# Designing a minibinder against a SnoaL-like protein

The target is a SnoaL-like domain-containing protein from a Gemmatimonadota bacterium. The site is a face of its β-sheet and the adjoining loops, approached by a helical binder of 77 residues. All structures and binding changes here come from computer prediction, not from laboratory measurement.

Target: MRKILPVLSILTITACAPASDGNSQSMAMPDEATIVAALDTAVELFLTSWNAGDADALSTRYTEDAVSFLESRPEPIHGQNAIRTHFEAILGPDGSDYQTTQTAVRLGHEMLGPNLVAAYGTWETVYPDGAMTQNGFWSTVERITDGVAQIVLHTAGAYGEMN

Starting binder: MSKKKKKISKKFRKNLPKLIEAIEEAAGFDVLDAKAVIKFYYKFYKKIFSEEDIEEIEEIFEKALKKVEKKDKEEDD

Predicted structure:
Amino acid sequence: MRKILPVLSILTITACAPASDGNSQSMAMPDEATIVAALDTAVELFLTSWNAGDADALSTRYTEDAVSFLESRPEPIHGQNAIRTHFEAILGPDGSDYQTTQTAVRLGHEMLGPNLVAAYGTWETVYPDGAMTQNGFWSTVERITDGVAQIVLHTAGAYGEMN
Amino acid sequence: MSKKKKKISKKFRKNLPKLIEAIEEAAGFDVLDAKAVIKFYYKFYKKIFSEEDIEEIEEIFEKALKKVEKKDKEEDD
Repeated sequence: MRKILPVLSILTITACAPASDGNSQSMAMPDEATIVAALDTAVELFLTSWNAGDADALSTRYTEDAVSFLESRPEPIHGQNAIRTHFEAILGPDGSDYQTTQTAVRLGHEMLGPNLVAAYGTWETVYPDGAMTQNGFWSTVERITDGVAQIVLHTAGAYGEMN
Repeated sequence: MSKKKKKISKKFRKNLPKLIEAIEEAAGFDVLDAKAVIKFYYKFYKKIFSEEDIEEIEEIFEKALKKVEKKDKEEDD
């Protein structure tokens, strides 16, 4: 009994301890189903946030140091806070994308390393009153942490036409 | 997966070197392999854009990869 108690206490105590499991979790690759679920949830969160005009929620899709290169801007946008400010401007009452509805499709992904995945797809934006639609492409590099994907690098643009 | 090819806008093509610079900067966050990201983006763009458009941007990607490879060669651990 005494010997069993000390051994059990060590094993059970270390269930919360930092040493026993902490070193292996960040080195294991998630399986394919976990990656796909994280990327699907990420796209849904992006669209829900865009369609609600919620720049704060939309910015949570990005890491703190994320970089966003949007065709509409002359320079990349650096940092989650600057990305939030950009979305506030374009989705707000005076913004170019005010009251728009966006849909998107992820067409593929590729693992780049531990917890790092590249994804790509298409988007479509419908403007108020059905005045027009636009469509284009997007690609992201995303970090997956505990099943949650956040954008580290975002590129998007509209499809062009011949001169 | 590969369906009708799309056109690269003139604006996106003009700004593509800025994208490459952004990838290289993001690699400094210890989360990106710039070479792998540049290769991925080229592979992706080849899937969605016409061969004519890809030929116009191919040199930009080749230059970027050579620059990254040269930098890796000059850098020790």

Every mutation is in the binder, and each step builds on the current lead, the best design so far.

## The helices against the sheet

Step 1. Y41, in helix 2, touches target S139 and L153. Is Y41F likely to harm binding?

Prediction: No, it is likely beneficial, and becomes the current lead. F41 keeps those neighbors and adds target V141 and T155. Removing the hydroxyl probably lets the ring settle into this largely nonpolar patch.

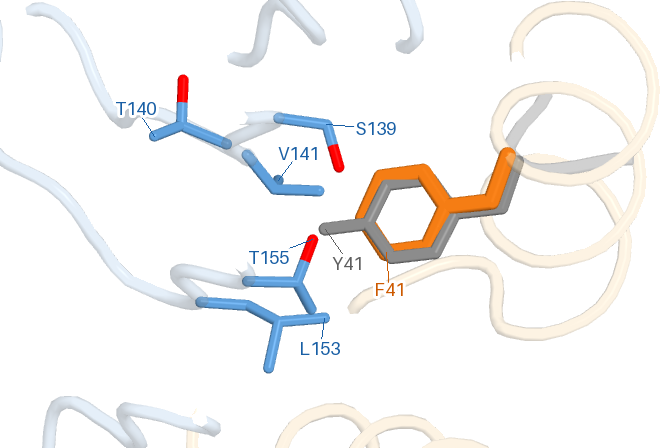
Y41F near target S139, V141, L153 and T155, with the old side chain gray, the new one orange and target residues blue. Throughout, dashed lines are the polar contacts of just the one model drawn; only those that persist from model to model count as bonds in the text.

Step 2. In helix 1, F12 touches target E71 and F137, while K18 lies against target F69 and forms a salt bridge with E75. Gain, loss or no change from F12Y with K18N?

Prediction: Gain, and both carry forward. Y12 adds target F69 and a hydrogen bond to T155. N18 trades the salt bridge for contact with target P76 and a hydrogen bond to the P74 backbone. Either new hydrogen bond could contribute.

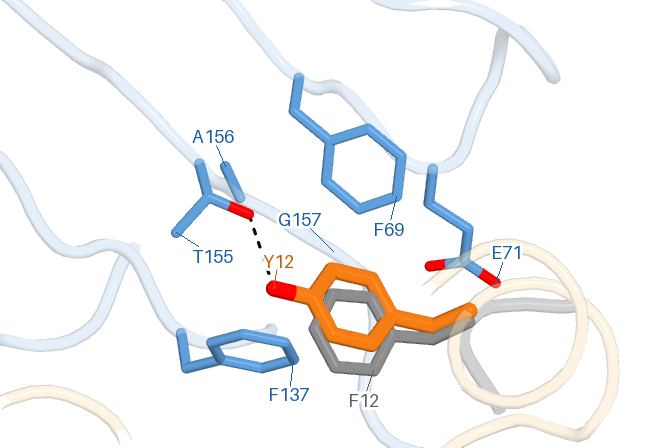
F12Y near target F69, E71, F137 and T155.

Step 3. M1 has no lasting target contact, and F40, in helix 2, covers target E110, A118, A119 and Y120. Is the variant with M1L and F40W expected to bind more tightly than the current lead?

Prediction: No, binding is essentially unchanged, so neither is kept. L1 stays free, while W40 reaches target L112 and hydrogen-bonds to S139. Contacts lost by the binder's N18 and L19 may offset this.

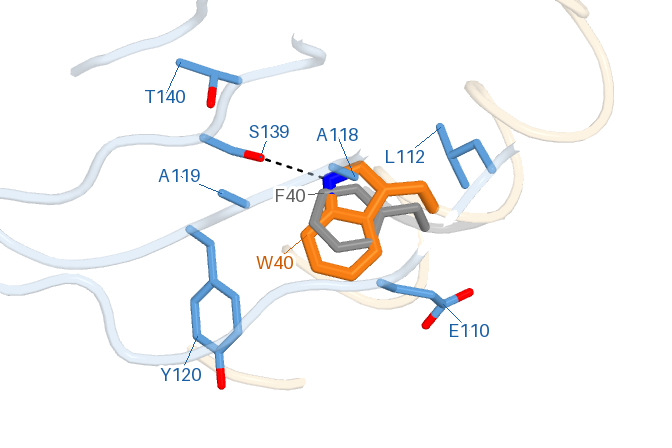
F40W near target E110, L112, Y120 and S139.

## The N-terminal region and the helices

Step 4. M1 sits at the binder's tip, clear of the target. Which is predicted to bind more strongly, M1L alone or the current lead?

Prediction: Neither; they look equivalent, and the lead stays. Leucine finds no partner either. This suggests that F40W was also roughly neutral in step 3.

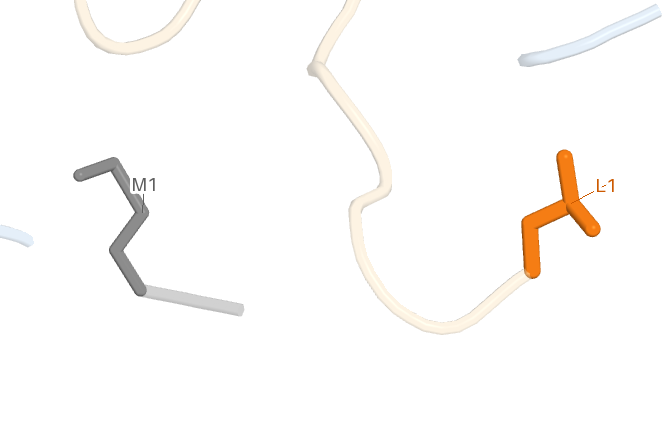
M1L, with the old binder overlaid on the new pose and no target residue close enough to draw.

Step 5. Y12 touches target F69, E71 and F137 and hydrogen-bonds to T155. Is Y12Q likely to harm binding?

Prediction: Yes, severely, so Y12 stays. Q12 hydrogen-bonds to the backbone of target A158 but loses F69 and T155. A flexible amide is probably a poor substitute for a ring between the target's phenylalanines.

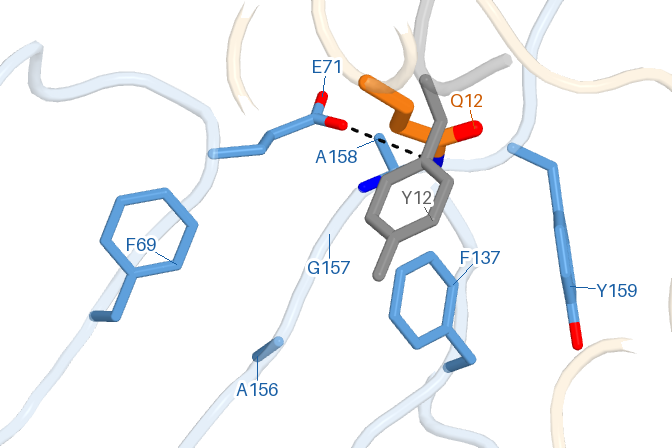
Y12Q near target F69, E71, F137 and A158.

Step 6. K10, early in helix 1, makes no persistent target contact. Gain, loss or no change from K10P?

Prediction: No change, and it is not adopted. P10 also stays off the target. Proline often disrupts helices, but is more easily tolerated in a first turn, which may explain this.

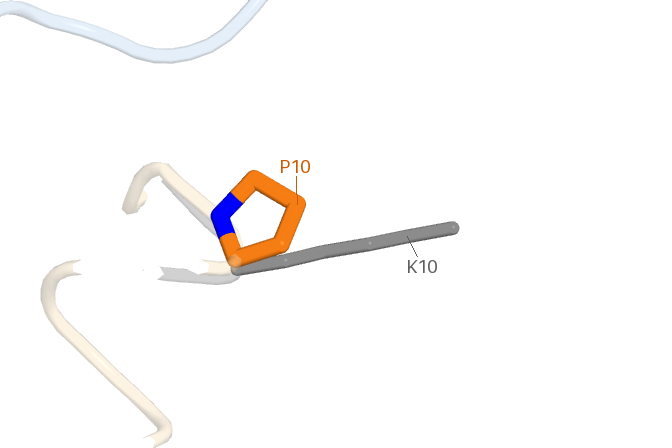
K10P, with no target residue close enough to draw.

Step 7. K5, in the N-terminal loop, grazes target M162, while K14 in helix 1 and D33 in helix 2 have no steady partners. Are K5L, K14R and D33E together expected to tighten binding?

Prediction: Yes, and this becomes the current lead. The pose shifts, L5 meets target L107 and Y120, and R14 remains free. E33 touches target L116 and forms a salt bridge with R143, plausibly through its longer reach. No single mutation can take the credit.

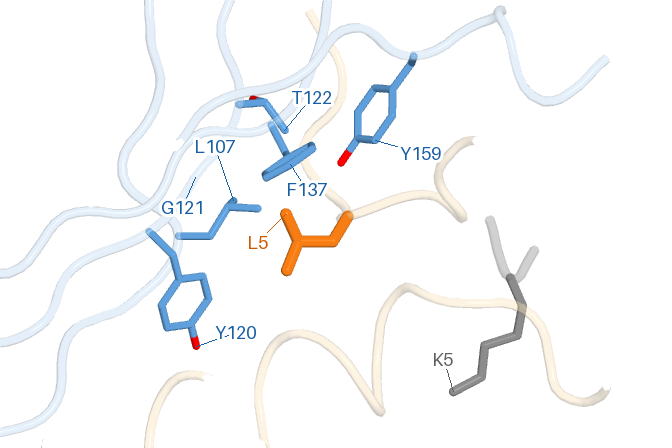
K5L near target L107 and Y120, with the old binder overlaid on the new pose.

## Helix 2 and neighboring segments

Step 8. K4 brushes target L107, T122 and Y159. In helix 2, F40 rests on target A118 and Y120, and F44 on Y120, F137 and S139. Which is predicted to bind more strongly, the K4Q, F40Q, F44R variant or the current lead?

Prediction: The current lead, by far, and it stays. The variant has no reliably modelled placement. Replacing both rings with polar side chains probably dismantles a hydrophobic core, though the mutations cannot be separated.

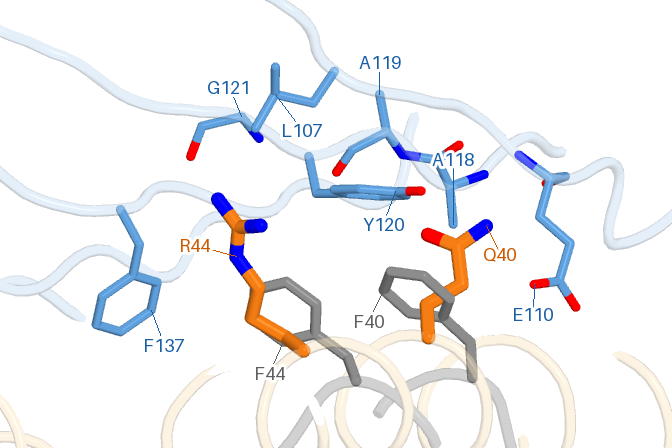
F44R and F40Q near target A118, Y120 and F137, with the variant overlaid on the earlier pose.

Step 9. E33 touches target L116 and pairs with R143, and nearby A36 meets target L112. Is E33D with A36G likely to harm binding?

Prediction: Yes, greatly, and both are dropped. The pose shifts, D33 loses its partners and G36 only skims target L112. Aspartate may be too short for the salt bridge, and glycine may also loosen the helix.

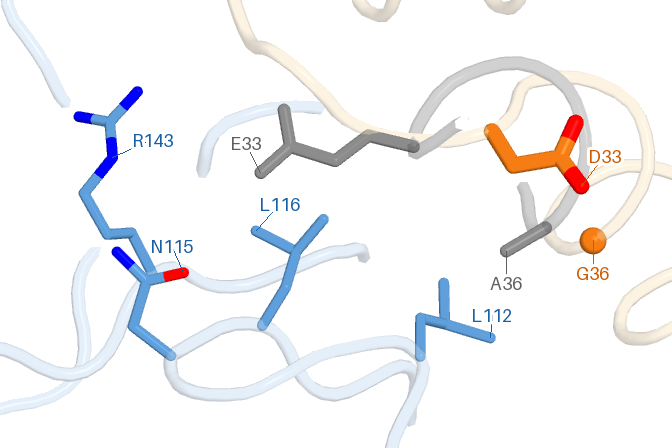
E33D and A36G near target L112, L116 and R143.

Step 10. F40 rests on target A118 and Y120. Gain, loss or no change from F40W in this lead?

Prediction: Loss, so F40 stays. W40 spreads onto target E110, L112, A119 and S139, while the binder's M1 leaves T103, A104 and V105. A bulk tolerated in step 3 may fit the shifted pose less well.

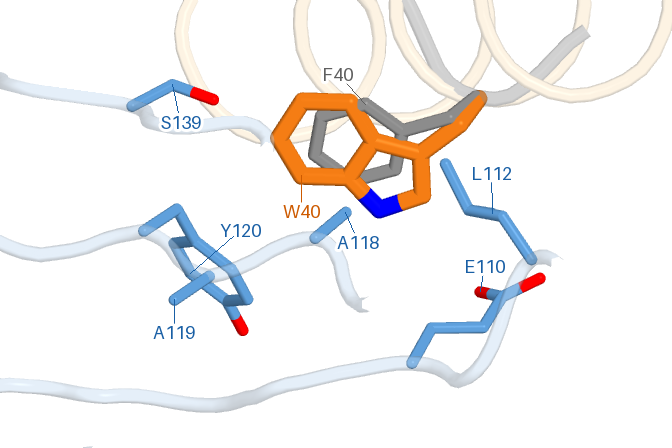
F40W near target E110, L112, A118 and Y120.

Step 11. Loop residue I8 touches target F137 and Y159, and N15 in helix 1 grazes F69 and R73. F29, between the helices, contacts target L116, V141 and V152. Are I8Y, N15F and F29M together expected to tighten binding?

Prediction: No, binding is much weaker, and none is kept. Y8 loses target F137 but hydrogen-bonds to the G160 backbone, and F15 meets target F69 and E71. M29 only brushes target L116, R143 and V152. Looser hydrophobic packing at 8 or 29 is a possible cause.

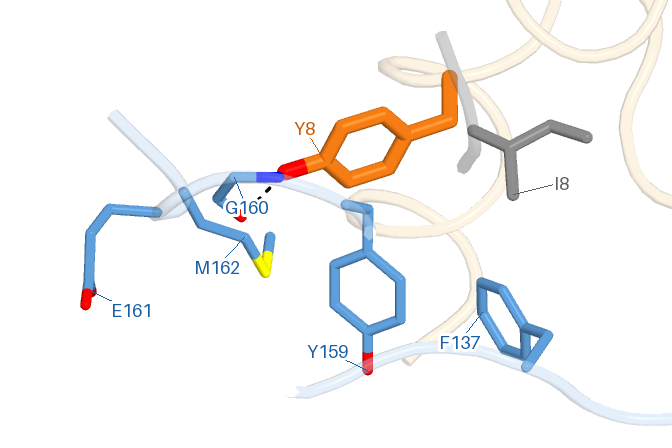
I8Y near target F137, Y159 and G160.

Step 12. Y45, in helix 2, touches target F137 and hydrogen-bonds to T155. Which is predicted to bind more strongly, Y45V or the current lead?

Prediction: The current lead, which stays. Valine, apparently too short, loses both partners. The binder's Y12 takes over the hydrogen bond to target T155, but this seems not to compensate.

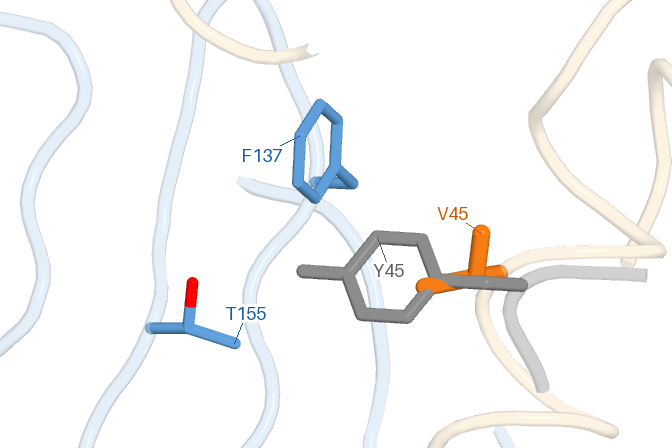
Y45V near target F137 and T155.

Step 13. The backbone of S2 hydrogen-bonds to target T122. N18 touches target F69 and hydrogen-bonds to the P74 backbone, and loop residue A27 grazes target D65 and V152. Are S2K, N18L and A27W together likely to harm binding?

Prediction: Yes, severely, and all are discarded. K2 loses contact, L18 touches only target P76, and W27 reaches target V67 and H78. The lost hydrogen bonds or tryptophan's bulk could be responsible.

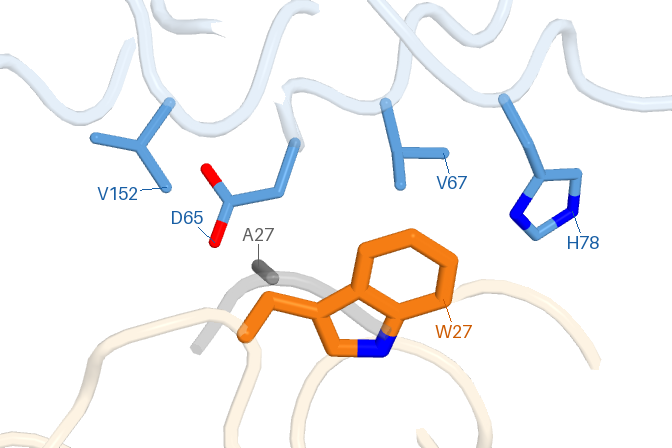
A27W near target D65, V67, H78 and V152.

## Helix 2 across the strands

Step 14. F41 now touches target V141 and T155. Gain, loss or no change from F41H?

Prediction: Gain, and it becomes the current lead. H41 hydrogen-bonds to target S139, and the binder's K6 gains a salt bridge with E71 and contacts with F137 and A158. Given step 1, this position may prefer a ring smaller than tyrosine, ideally with a polar atom near the serine. The binder's M1 leaves the target here too, so its contacts seem dispensable.

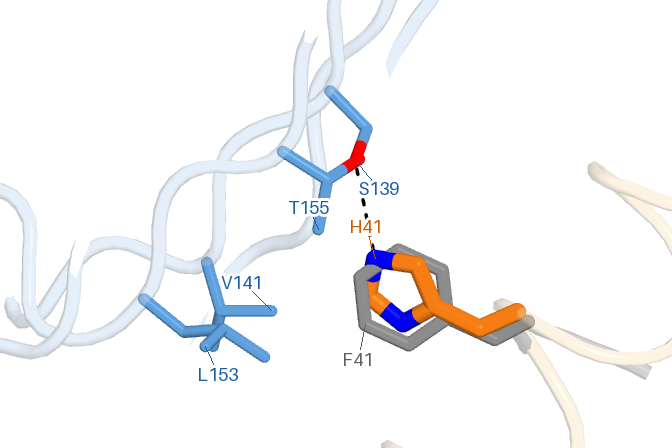
F41H near target S139, V141, L153 and T155.

Step 15. F40, now beside H41, still rests on target A118 and Y120. Is F40W expected to tighten binding in this setting?

Prediction: No, binding is much weaker, so F40 remains. W40 spreads as in step 10, while the binder's K6 loses target E71, F137 and A158. The larger ring may disturb how the rest of the binder sits.

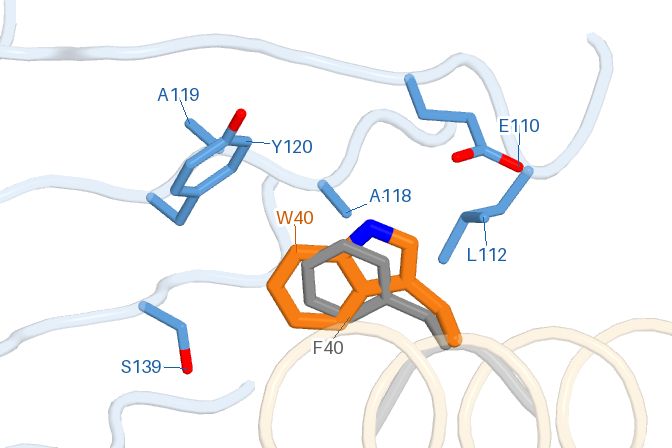
F40W near target A118, Y120 and S139.

Step 16. E33 touches target L116 and forms its salt bridge with R143. Which is predicted to bind more strongly, E33H or the current lead?

Prediction: The current lead, by a wide margin, so E33 stays. No dependable pose emerges for the variant. Histidine lacks the negative charge, which, together with steps 7 and 9, suggests that an acid able to reach the arginine matters.

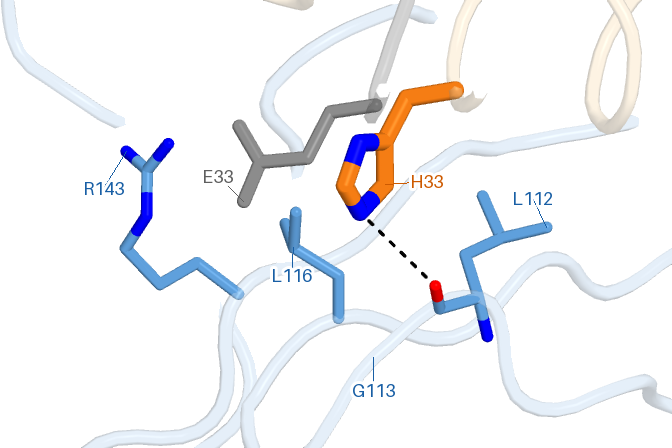
E33H near target L112, L116 and R143.

## What this target wants

The best design comes from step 14 and carries K5L, F12Y, K14R, K18N, D33E and Y41H. It is predicted to bind far better than the start, with a confidently modelled interface.

Final binder: MSKKLKKISKKYRRNLPNLIEAIEEAAGFDVLEAKAVIKFHYKFYKKIFSEEDIEEIEEIFEKALKKVEKKDKEEDD

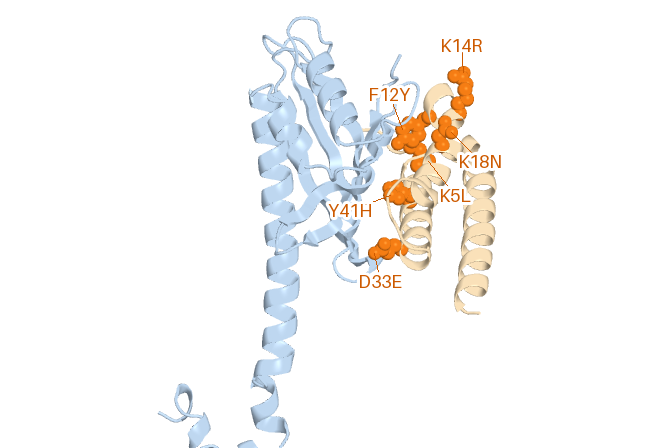
The final complex, with the target pale blue, the binder pale orange and side chains that differ from the start as orange spheres.

The predictions favor an aromatic core: binder Y12 against target F69 and F137, and binder F40 and F44 over target A118, Y120 and F137. Binder L19, I23, F29 and V37 extend this nonpolar surface across target L153, V141 and L116, though none was tested alone.

They also favor well-placed polar groups: histidine at 41 for target S139, tyrosine at 45 for T155, and glutamate at 33 for R143. Binder positions 1 and 10 appear tolerant.

They disfavor losing the rings at 12 and 45, making 40 and 44 both polar, and giving up the long acid at 33. Tryptophan at 40 is also best avoided, since it touches more of the target yet never improves predicted binding.